How does a protein grip a surface where charged side chains sit right beside greasy ones? The site here mixes arginines, a lysine and acidic residues with aromatic rings and exposed backbone, so a binder has to balance charge pairing, hydrogen bonding and packing. Our target is a DUF3850 domain-containing protein from an unclassified Pseudoalteromonas, and our binder is a nanobody. Every structure and every effect on binding here is computed, with nothing measured.

The target sequence: MTTHRLKIAPEYFGLVSVGMKTAEVRLNDRNYREHDYLYLCEFKNNEYTGRTVLVQVTHVLSSDEFPSGLKDGYCVLSFDIACVHFKFRG

The starting nanobody: QVQLVESGGGLVQSGDSLRLSCTASGRTISRFELGWYRQAPGKRRELVADITSNGYADYADSVKGRFTISRDNTKDTVYLQMNSLKPEDTAVYYCNAFDGDYIRDYWGKGTQVTVSS

Folding the sequences together gives this model.
């Protein structure tokens, strides 16, 4: 298992950080596996804000499993919160 | 411990091309996410391009179609090919490597790119 750094928009970061959003639809550009971590880094105006949330992948639905609902190469990453970190910008 | 050394910066004219290189030492980078960032005087550091361990690249809108990121894992090196350079591309360019095993960033010291009109 490994950790994947991903950019996330502020509105979705907020929802993930409080446990309201528990899935992400992503291009499978990193070969995501169950038990991998997603290091979701809030990203706005072409820069990282310093806020992060760590989630653990619980399931990966690939496009070949559901081709009528997912564009080729995409997956749905289901996850649970592992850790939330808010960093004061220095 | 990983050390990153950038090279290939310099002074060029508008419309020119330049290729930046960043070589890692200490550990192999095949599992790392790699990226190029830049910082112009008086501005915040911004992402230019990044590339996953599987070779998938992403770009800032301002450089799409002009810049290409690539990696050579056998040489522990990441590249940035910069074509059709503009004065607004003037900045210090920094190499970044993200190690997902330890959730750790490594940064180079930067290389200056200056584009005159």
């Amino acid at each position: 298992m490994t950790t994947h750094r991903l950019k996330i928009a502020p509105e979705y970061f907020g929802l993930v950080s409080v446990g309201m959003k528990t899935a992400e639809v992503r291009l499978n550009d990193r070969n995501y596996r169950e038990h991998d971590y997603l290091y979701l880094c809030e990203f706005k105006n072409n820069e990282y804000t310093g806020r992060t949330v760590l989630v653990q992948v619980t399931h990966v639905l690939s496009s070949d499993e559901f081709p009528s609902g997912l564009k080729d190469g995409y997956c749905v990453l289901s996850f649970d919160i592992a850790c939330v970190h808010f960093k004061f910008r220095g | 411990q990983v050390q990153l050394v950038e090279s290939g910066g310099g002074l060029v004219q508008s419309g020119d091309s330049l290729r930046l290189s960043c070589t890692a030492s200490g550990r192999t980078i095949s599992r790392f996410e790699l990226g190029w960032y830049r910082q112009a005087p008086g501005k915040r550091r911004e992402l230019v391009a990044d590339i996953t361990s599987n070779g998938y690249a992403d770009y800032a809108d301002s450089v799409k179609g002009r810049f290409t990121i690539s990696r050579d894992n056998t040489k522990d090196t990441v590249y940035l090919q910069m074509n059709s350079l503009k004065p607004e591309d003037t900045a210090v360019y920094y190499c970044n490597a993200f190690d997902g095993d330890y959730i750790r960033d490594y940064w180079g010291k930067g290389t200056q790119v200056t584009v005159s009109s």

Numbering runs sequentially along each chain and follows no antibody scheme. Mutations are always in the binder, and each variant is compared with its parent, the best design up to that point.

At the start, the binder's CDR1 reaches target Arg5 and Arg30, and its CDR2 meets target Lys7 and the stretch from Leu27 to Arg30. CDR3 lies along the target's N-terminus, while the framework contacts target Phe43 and the loop from Asn46 to Tyr48.

## Glu33 to Tyr, Asn54 to Arg, Phe98 to Asp

After these three mutations, the binder is predicted to bind far more loosely, and no reliable pose emerges. In the parent, Glu33 in CDR1 forms salt bridges with target Arg5 and Arg30, and Asn54 in CDR2 grazes target Asp29, Arg30 and Asn31. Phe98 in CDR3 rests on target Arg5 and Tyr39. Charge and shape change together, so we cannot blame any one mutation.

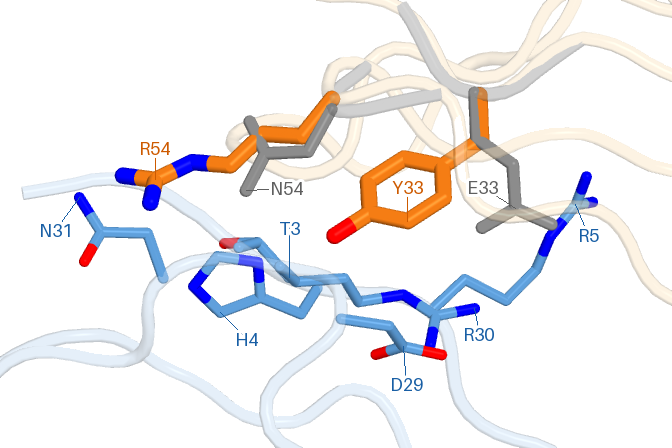
Glu33 to Tyr and Asn54 to Arg, overlaid on the parent's pose near target Arg5, Asp29 and Arg30, with old side chains gray, new ones orange and target residues blue. Only one of the repeated predictions is pictured each time, with dashes for its possible hydrogen bonds; some don't hold up in repeat predictions, and the text doesn't count them.

## Glu33 to Met

The Glu33 to Met variant shows essentially unchanged predicted binding. The salt bridges to target Arg5 and Arg30 give way to methionine packing against Arg30, while binder Asp58 gains a salt bridge to target Lys7. These gains may offset the loss, so an acid seems optional here. We keep the parent.

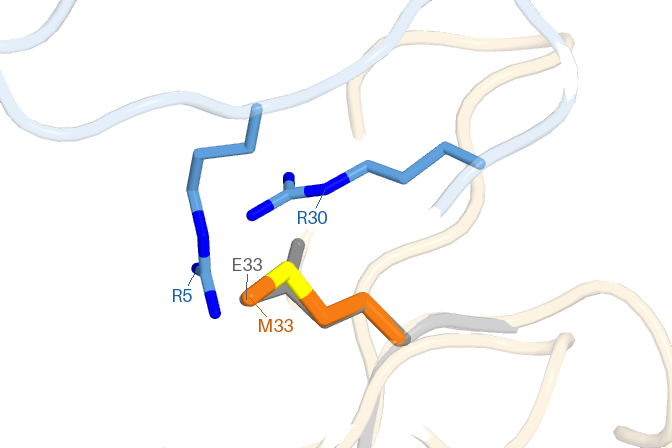
Glu33 to Met beside target Arg5 and Arg30.

## Glu33 to Arg, Asp105 to Glu

With Glu33 to Arg and Asp105 to Glu, the variant is predicted to bind far less strongly than the parent, and its placement is uncertain. Both original acids pair with target Arg5, and Glu33 also with Arg30. Putting a positive charge between those arginines is a plausible cause, although the mutations are not separated here.

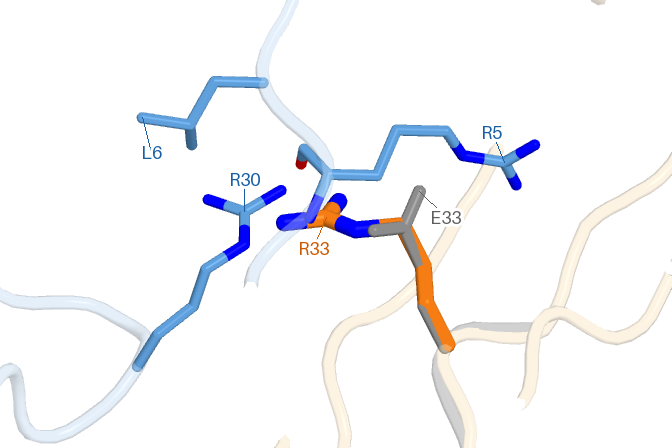
Glu33 to Arg, overlaid on the parent's pose near target Arg5, Leu6 and Arg30.

## Asn54 to Leu

The computed verdict on Asn54 to Leu is improved binding. Where asparagine only brushes target Asp29, Arg30 and Asn31, leucine packs against them, and binder Glu33 now also leans on Arg30. Polar residues have carbon-rich portions too, and leucine probably covers these well. This variant becomes the parent.

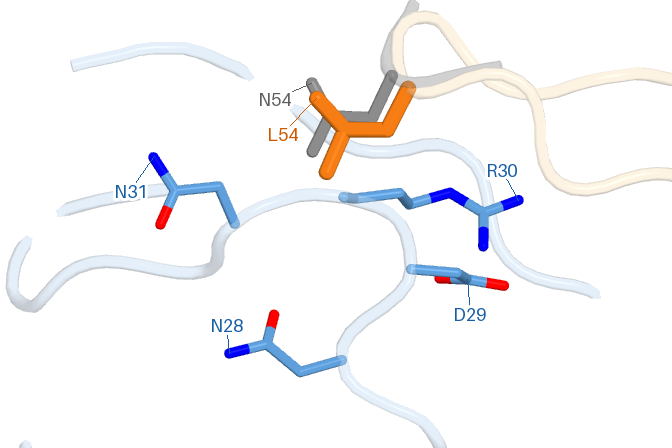
Asn54 to Leu against the target loop from Asn28 to Asn31.

## Glu33 to Ile, Tyr56 to Lys

Of the parent and this double variant, the better predicted binder is the parent, by far. The variant has no dependable pose. It gives up the glutamate that pairs with target Arg30 and the CDR2 ring that lies on target Leu27 and Asp29, and either loss could matter.

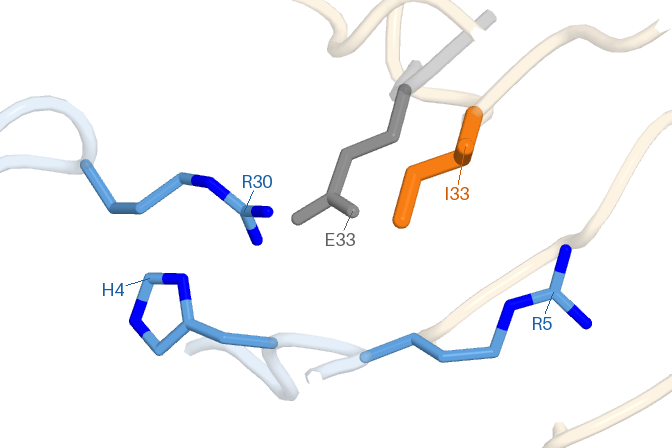
Glu33 to Ile near target His4, Arg5 and Arg30.

## Leu54 to His, Phe98 to Val

On this prediction, Leu54 to His with Phe98 to Val would make binding much weaker, leaving no trustworthy pose. Histidine brings polarity to the packing on target Asp29 through Asn31, and valine may be too short to cover target Arg5 and Tyr39. Their separate effects are unknown.

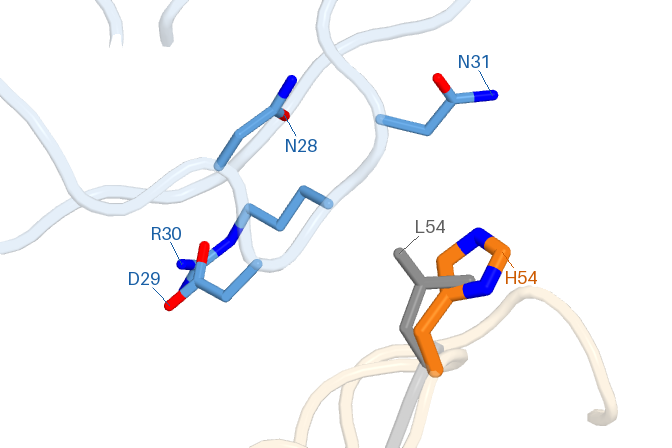
Leu54 to His, overlaid on the parent's pose beside target Asn28 to Asn31.

## Glu33 to Gln, Asp50 to Trp

After Glu33 to Gln and Asp50 to Trp, the binder is expected to bind much more loosely. Glutamine loses the salt bridge to target Arg30 and hardly reaches it or Arg5. In CDR2, tryptophan packs on target Leu6 and Lys7 but sacrifices the aspartate's salt bridge to that lysine.

Framework Leu47 also loses its packing on target Lys7 and its backbone hydrogen bond to target Asn46. The bulky ring may be displacing its neighbours, though glutamine could share the blame.

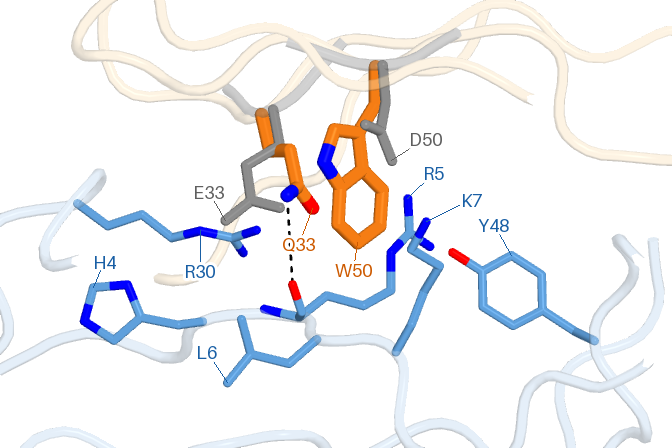
Asp50 to Trp and Glu33 to Gln near target Arg5, Leu6, Lys7 and Arg30.

## Tyr56 to Lys

The Tyr56 to Lys variant shows sharply reduced predicted binding. Tyrosine covers target Leu27 and Asp29, whereas lysine touches only Asp29 and forms no salt bridge with it. Binder Glu33 also stops packing on target Arg30. A thin, charged chain seems a poor substitute for the ring, and this mutation could be enough to explain the earlier result with Ile33.

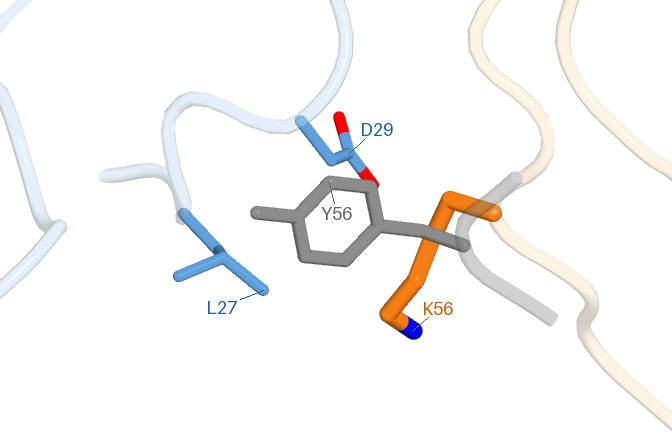
Tyr56 to Lys beside target Leu27 and Asp29.

## Gly100 to Ala

The Gly100 to Ala variant is modelled as binding far less strongly than the parent. This CDR3 glycine hydrogen-bonds through its backbone to target Thr3, and alanine replaces that with mere packing. Binder Glu33 trades packing on target Arg30 for a salt bridge to Arg5, while framework Tyr37 and Leu47 lose their packing on target Tyr48 and Lys7, respectively. Even a methyl group apparently disturbs the close backbone approach and shifts the whole fit.

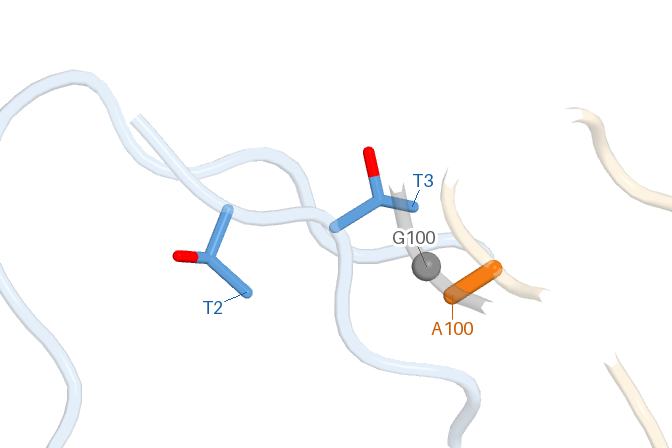
Gly100 to Ala next to target Thr2 and Thr3.

## Ile103 to Val, Asp105 to Glu

The predicted verdict on Ile103 to Val with Asp105 to Glu is improved binding. In CDR3, isoleucine packs on target Thr3, Tyr39 and Leu54, while valine lies on target Phe86 and Phe88. The longer glutamate keeps the salt bridge to target Arg5.

Binder Gly100 and Asp101 gain backbone hydrogen bonds to target Thr2, and Gly100 gives up some of its bonding to Thr3. The loop seems to settle differently, though neither mutation can take sole credit. Both go into the new parent.

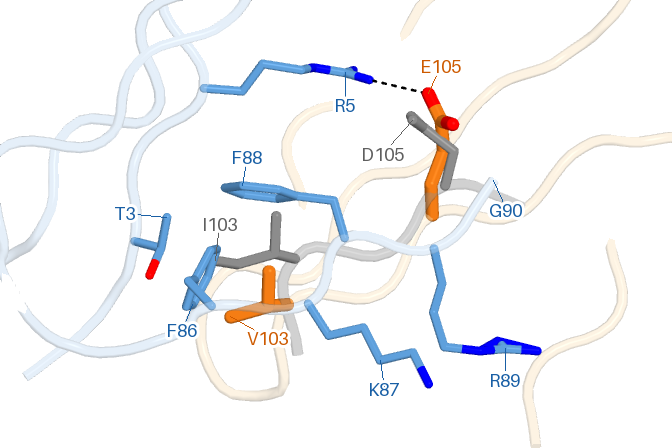
Ile103 to Val and Asp105 to Glu near target Thr3, Arg5, Phe86 and Phe88.

## Glu33 to Trp, Leu54 to Gln, Phe98 to Gln

Between the parent and this triple variant, the prediction strongly favors the parent, and the variant cannot be placed with confidence. A large ring replaces the acid at target Arg30. Polar amides replace the leucine on target Asp29 through Asn31 and the phenylalanine on target Thr3, Arg5 and Tyr39. Crowding and lost hydrophobic cover are both possible causes.

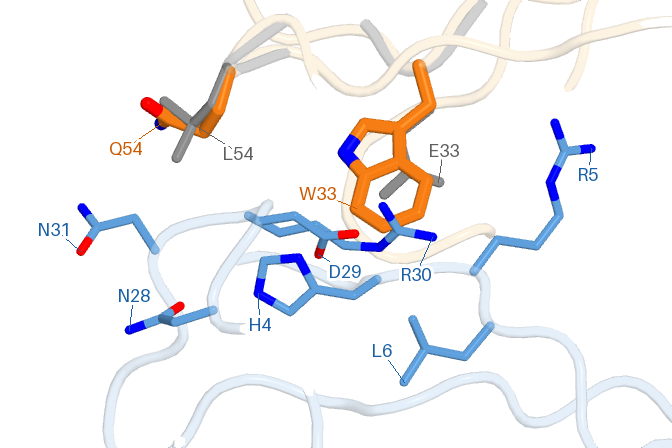
Glu33 to Trp and Leu54 to Gln, overlaid on the parent's pose near target Arg5, Asp29 and Arg30.

## Tyr56 to Arg

On this prediction, Tyr56 to Arg would make binding weaker. Arginine still packs on target Leu27 and Asp29, so the contacts alone do not explain the drop. Taken with the larger loss for lysine, it suggests that this spot prefers an aromatic ring to a positive charge, despite the nearby aspartate.

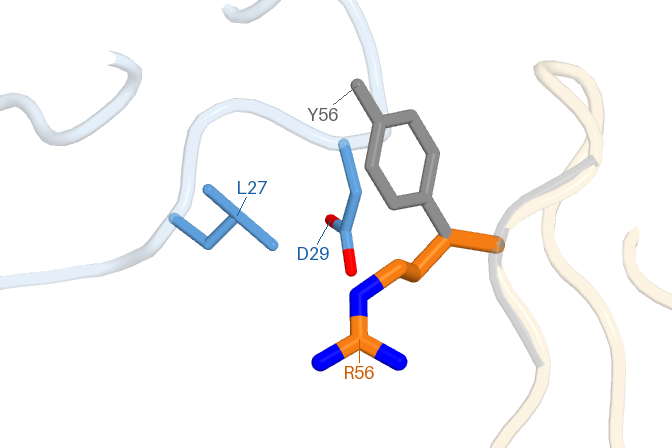
Tyr56 to Arg beside target Leu27 and Asp29.

## Glu33 to Met, Phe98 to Trp, Val103 to Arg

After these three mutations, the binder is predicted to bind more tightly. Methionine again swaps a salt bridge for packing on target Arg30. Tryptophan keeps the phenylalanine's contacts with target Thr3, Arg5 and Tyr39, extends to Phe88, and hydrogen-bonds to the Thr3 backbone, which a phenyl ring cannot do.

Arginine leaves the valine's spot on target Phe86 and Phe88 to pack on Thr3 and hydrogen-bond with it. Framework Glu46 gains packing on target Asn46. Methionine alone was neutral in the starting design, so the CDR3 pair is the likelier source of the gain, but we cannot split the credit. All three are carried forward.

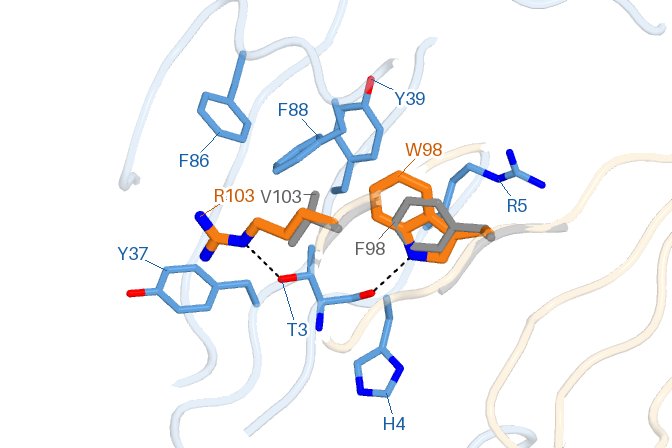
Phe98 to Trp and Val103 to Arg near target Thr3, Arg5, Tyr39 and Phe88.

## Leu54 to Phe, Asp101 to Tyr, Arg103 to Leu

This triple variant shows greatly reduced predicted binding and no convincing pose. It removes the side chains of Asp101 and Arg103, residues that hydrogen-bond to target Thr2 and Thr3, respectively. It also puts a larger ring against target Asp29 through Asn31. Added hydrophobic bulk may be a poor trade for those polar contacts.

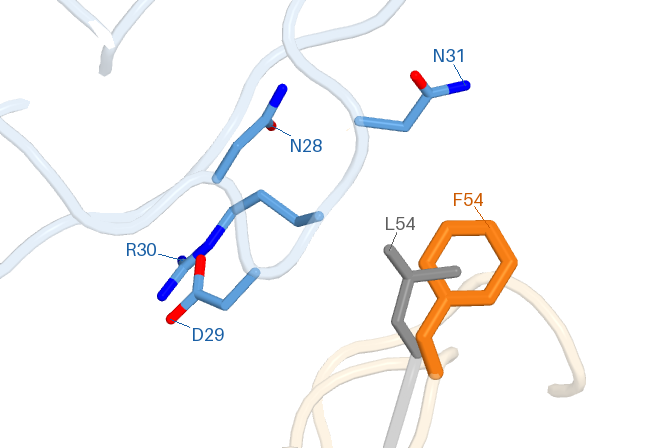
Leu54 to Phe, overlaid on the parent's pose beside target Asn28 to Asn31.

## Thr52 to Asp, Trp98 to Glu

With Thr52 to Asp and Trp98 to Glu, the variant is expected to bind far less strongly than the parent, and its pose is unresolved. Thr52 in CDR2 hydrogen-bonds to the backbone of target Asp29, where another acid could be repelled. Glutamate might in principle pair with target Arg5, but cannot supply tryptophan's broad cover of Thr3, Tyr39 and Phe88.

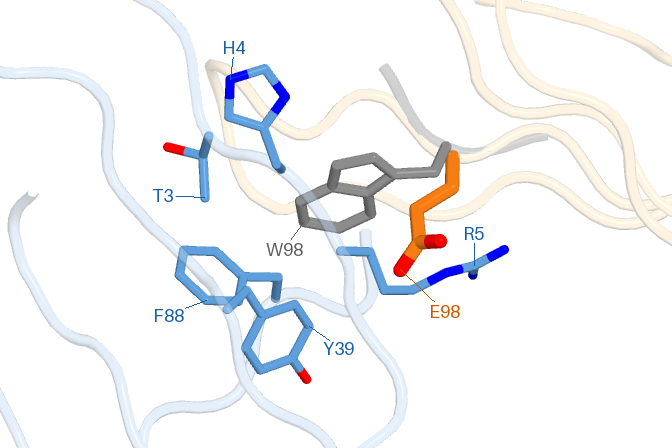
Trp98 to Glu, overlaid on the parent's pose near target Thr3, Arg5, Tyr39 and Phe88.

## Leu54 to Ile, Gly100 to Met, Glu105 to Tyr

The computed verdict on this trio is much reduced binding, without a credible pose. Isoleucine reshapes the packing on target Asp29 through Asn31, and tyrosine removes the salt bridge to target Arg5. Methionine adds bulk where glycine bonds to target Thr2 and Thr3. The alanine result makes it a suspect, though it is not isolated here.

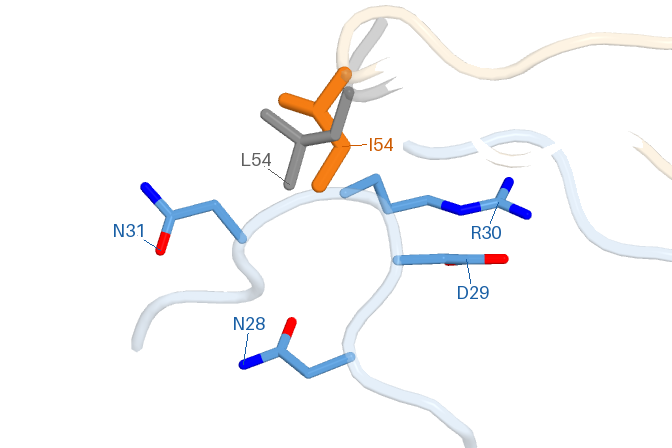
Leu54 to Ile, overlaid on the parent's pose beside target Asn28 to Asn31.

## Arg31 to Met, Arg104 to Pro

Of the parent and this double variant, the parent is by far the better predicted binder, and the variant finds no reliable placement. Binder Arg31 in CDR1 only skims target Thr2, as binder Arg104 in CDR3 does target Gly90, so direct contacts explain little. Proline may distort the CDR3 backbone between Arg103 and Glu105, but that is conjecture.

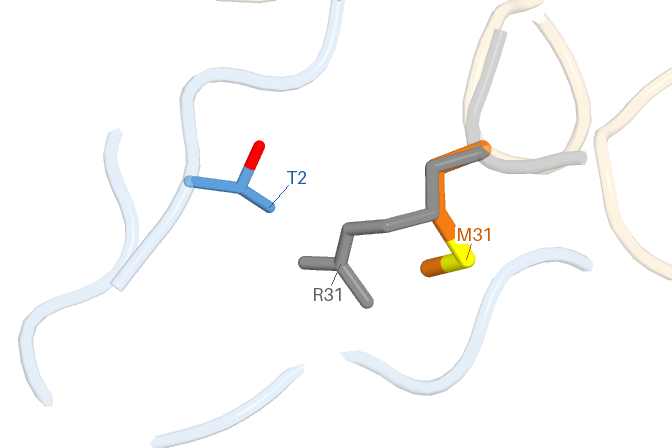
Arg31 to Met, overlaid on the parent's pose near target Thr2.

## Trp98 to Phe, Gly100 to Asn

On this prediction, Trp98 to Phe with Gly100 to Asn would make binding far weaker, with no secure pose. Phenylalanine cannot make tryptophan's hydrogen bond to target Thr3, yet earlier parents accommodate it. Suspicion therefore falls more on asparagine, which may crowd the backbone contact with target Thr2 and Thr3.

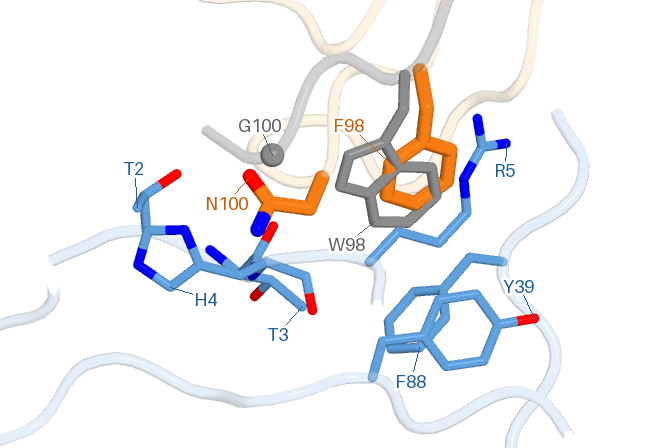
Gly100 to Asn and Trp98 to Phe, overlaid on the parent's pose near target Thr2, Thr3, Arg5 and Tyr39.

The best design overall carries Glu33 to Met, Asn54 to Leu, Phe98 to Trp, Ile103 to Arg and Asp105 to Glu. It is predicted to bind far better than the starting nanobody, with a confidently modelled interface.

Its sequence: QVQLVESGGGLVQSGDSLRLSCTASGRTISRFMLGWYRQAPGKRRELVADITSLGYADYADSVKGRFTISRDNTKDTVYLQMNSLKPEDTAVYYCNAWDGDYRREYWGKGTQVTVSS

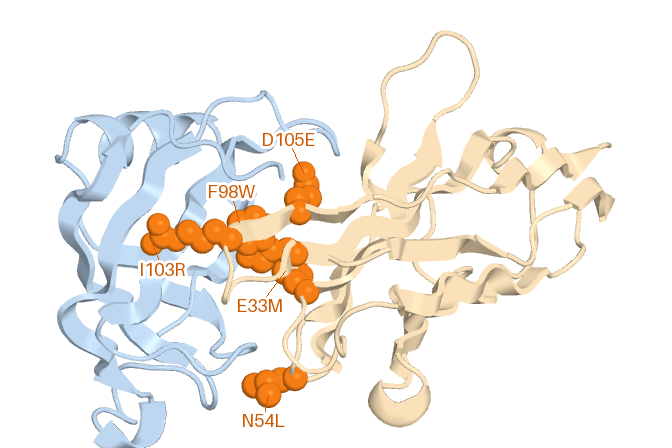
The whole final complex, with the target pale blue, the binder pale orange and side chains that differ from the start as orange spheres.

So what does this target want? Along its N-terminus, the predictions favor a close-fitting CDR3, with glycine at binder position 100 for backbone bonding and a large aromatic at 98 over target Thr3, Arg5 and Tyr39. Binder Asp101 and Arg103 add hydrogen bonds, although position 103 also accepts aliphatic side chains.

The favored designs keep an acid at binder position 105 for target Arg5 and at 50 for target Lys7, supported by binder Asn96 and Asp58, respectively. On the target surface from Leu27 to Asn31, the predictions favor packing by binder Leu54 and Tyr56, alongside Thr52 and its hydrogen bond, with methionine or glutamate at 33. Framework Tyr37, Arg44, Glu46 and Leu47 hold the target loop from Asn46 to Tyr48.

The clearest things to avoid are a side chain at binder position 100 and a positive charge at 56. With less certainty, since these mutations come only in combinations, the predictions also argue against losing the ring at 98, adding bulk at 50, and placing arginine at 33.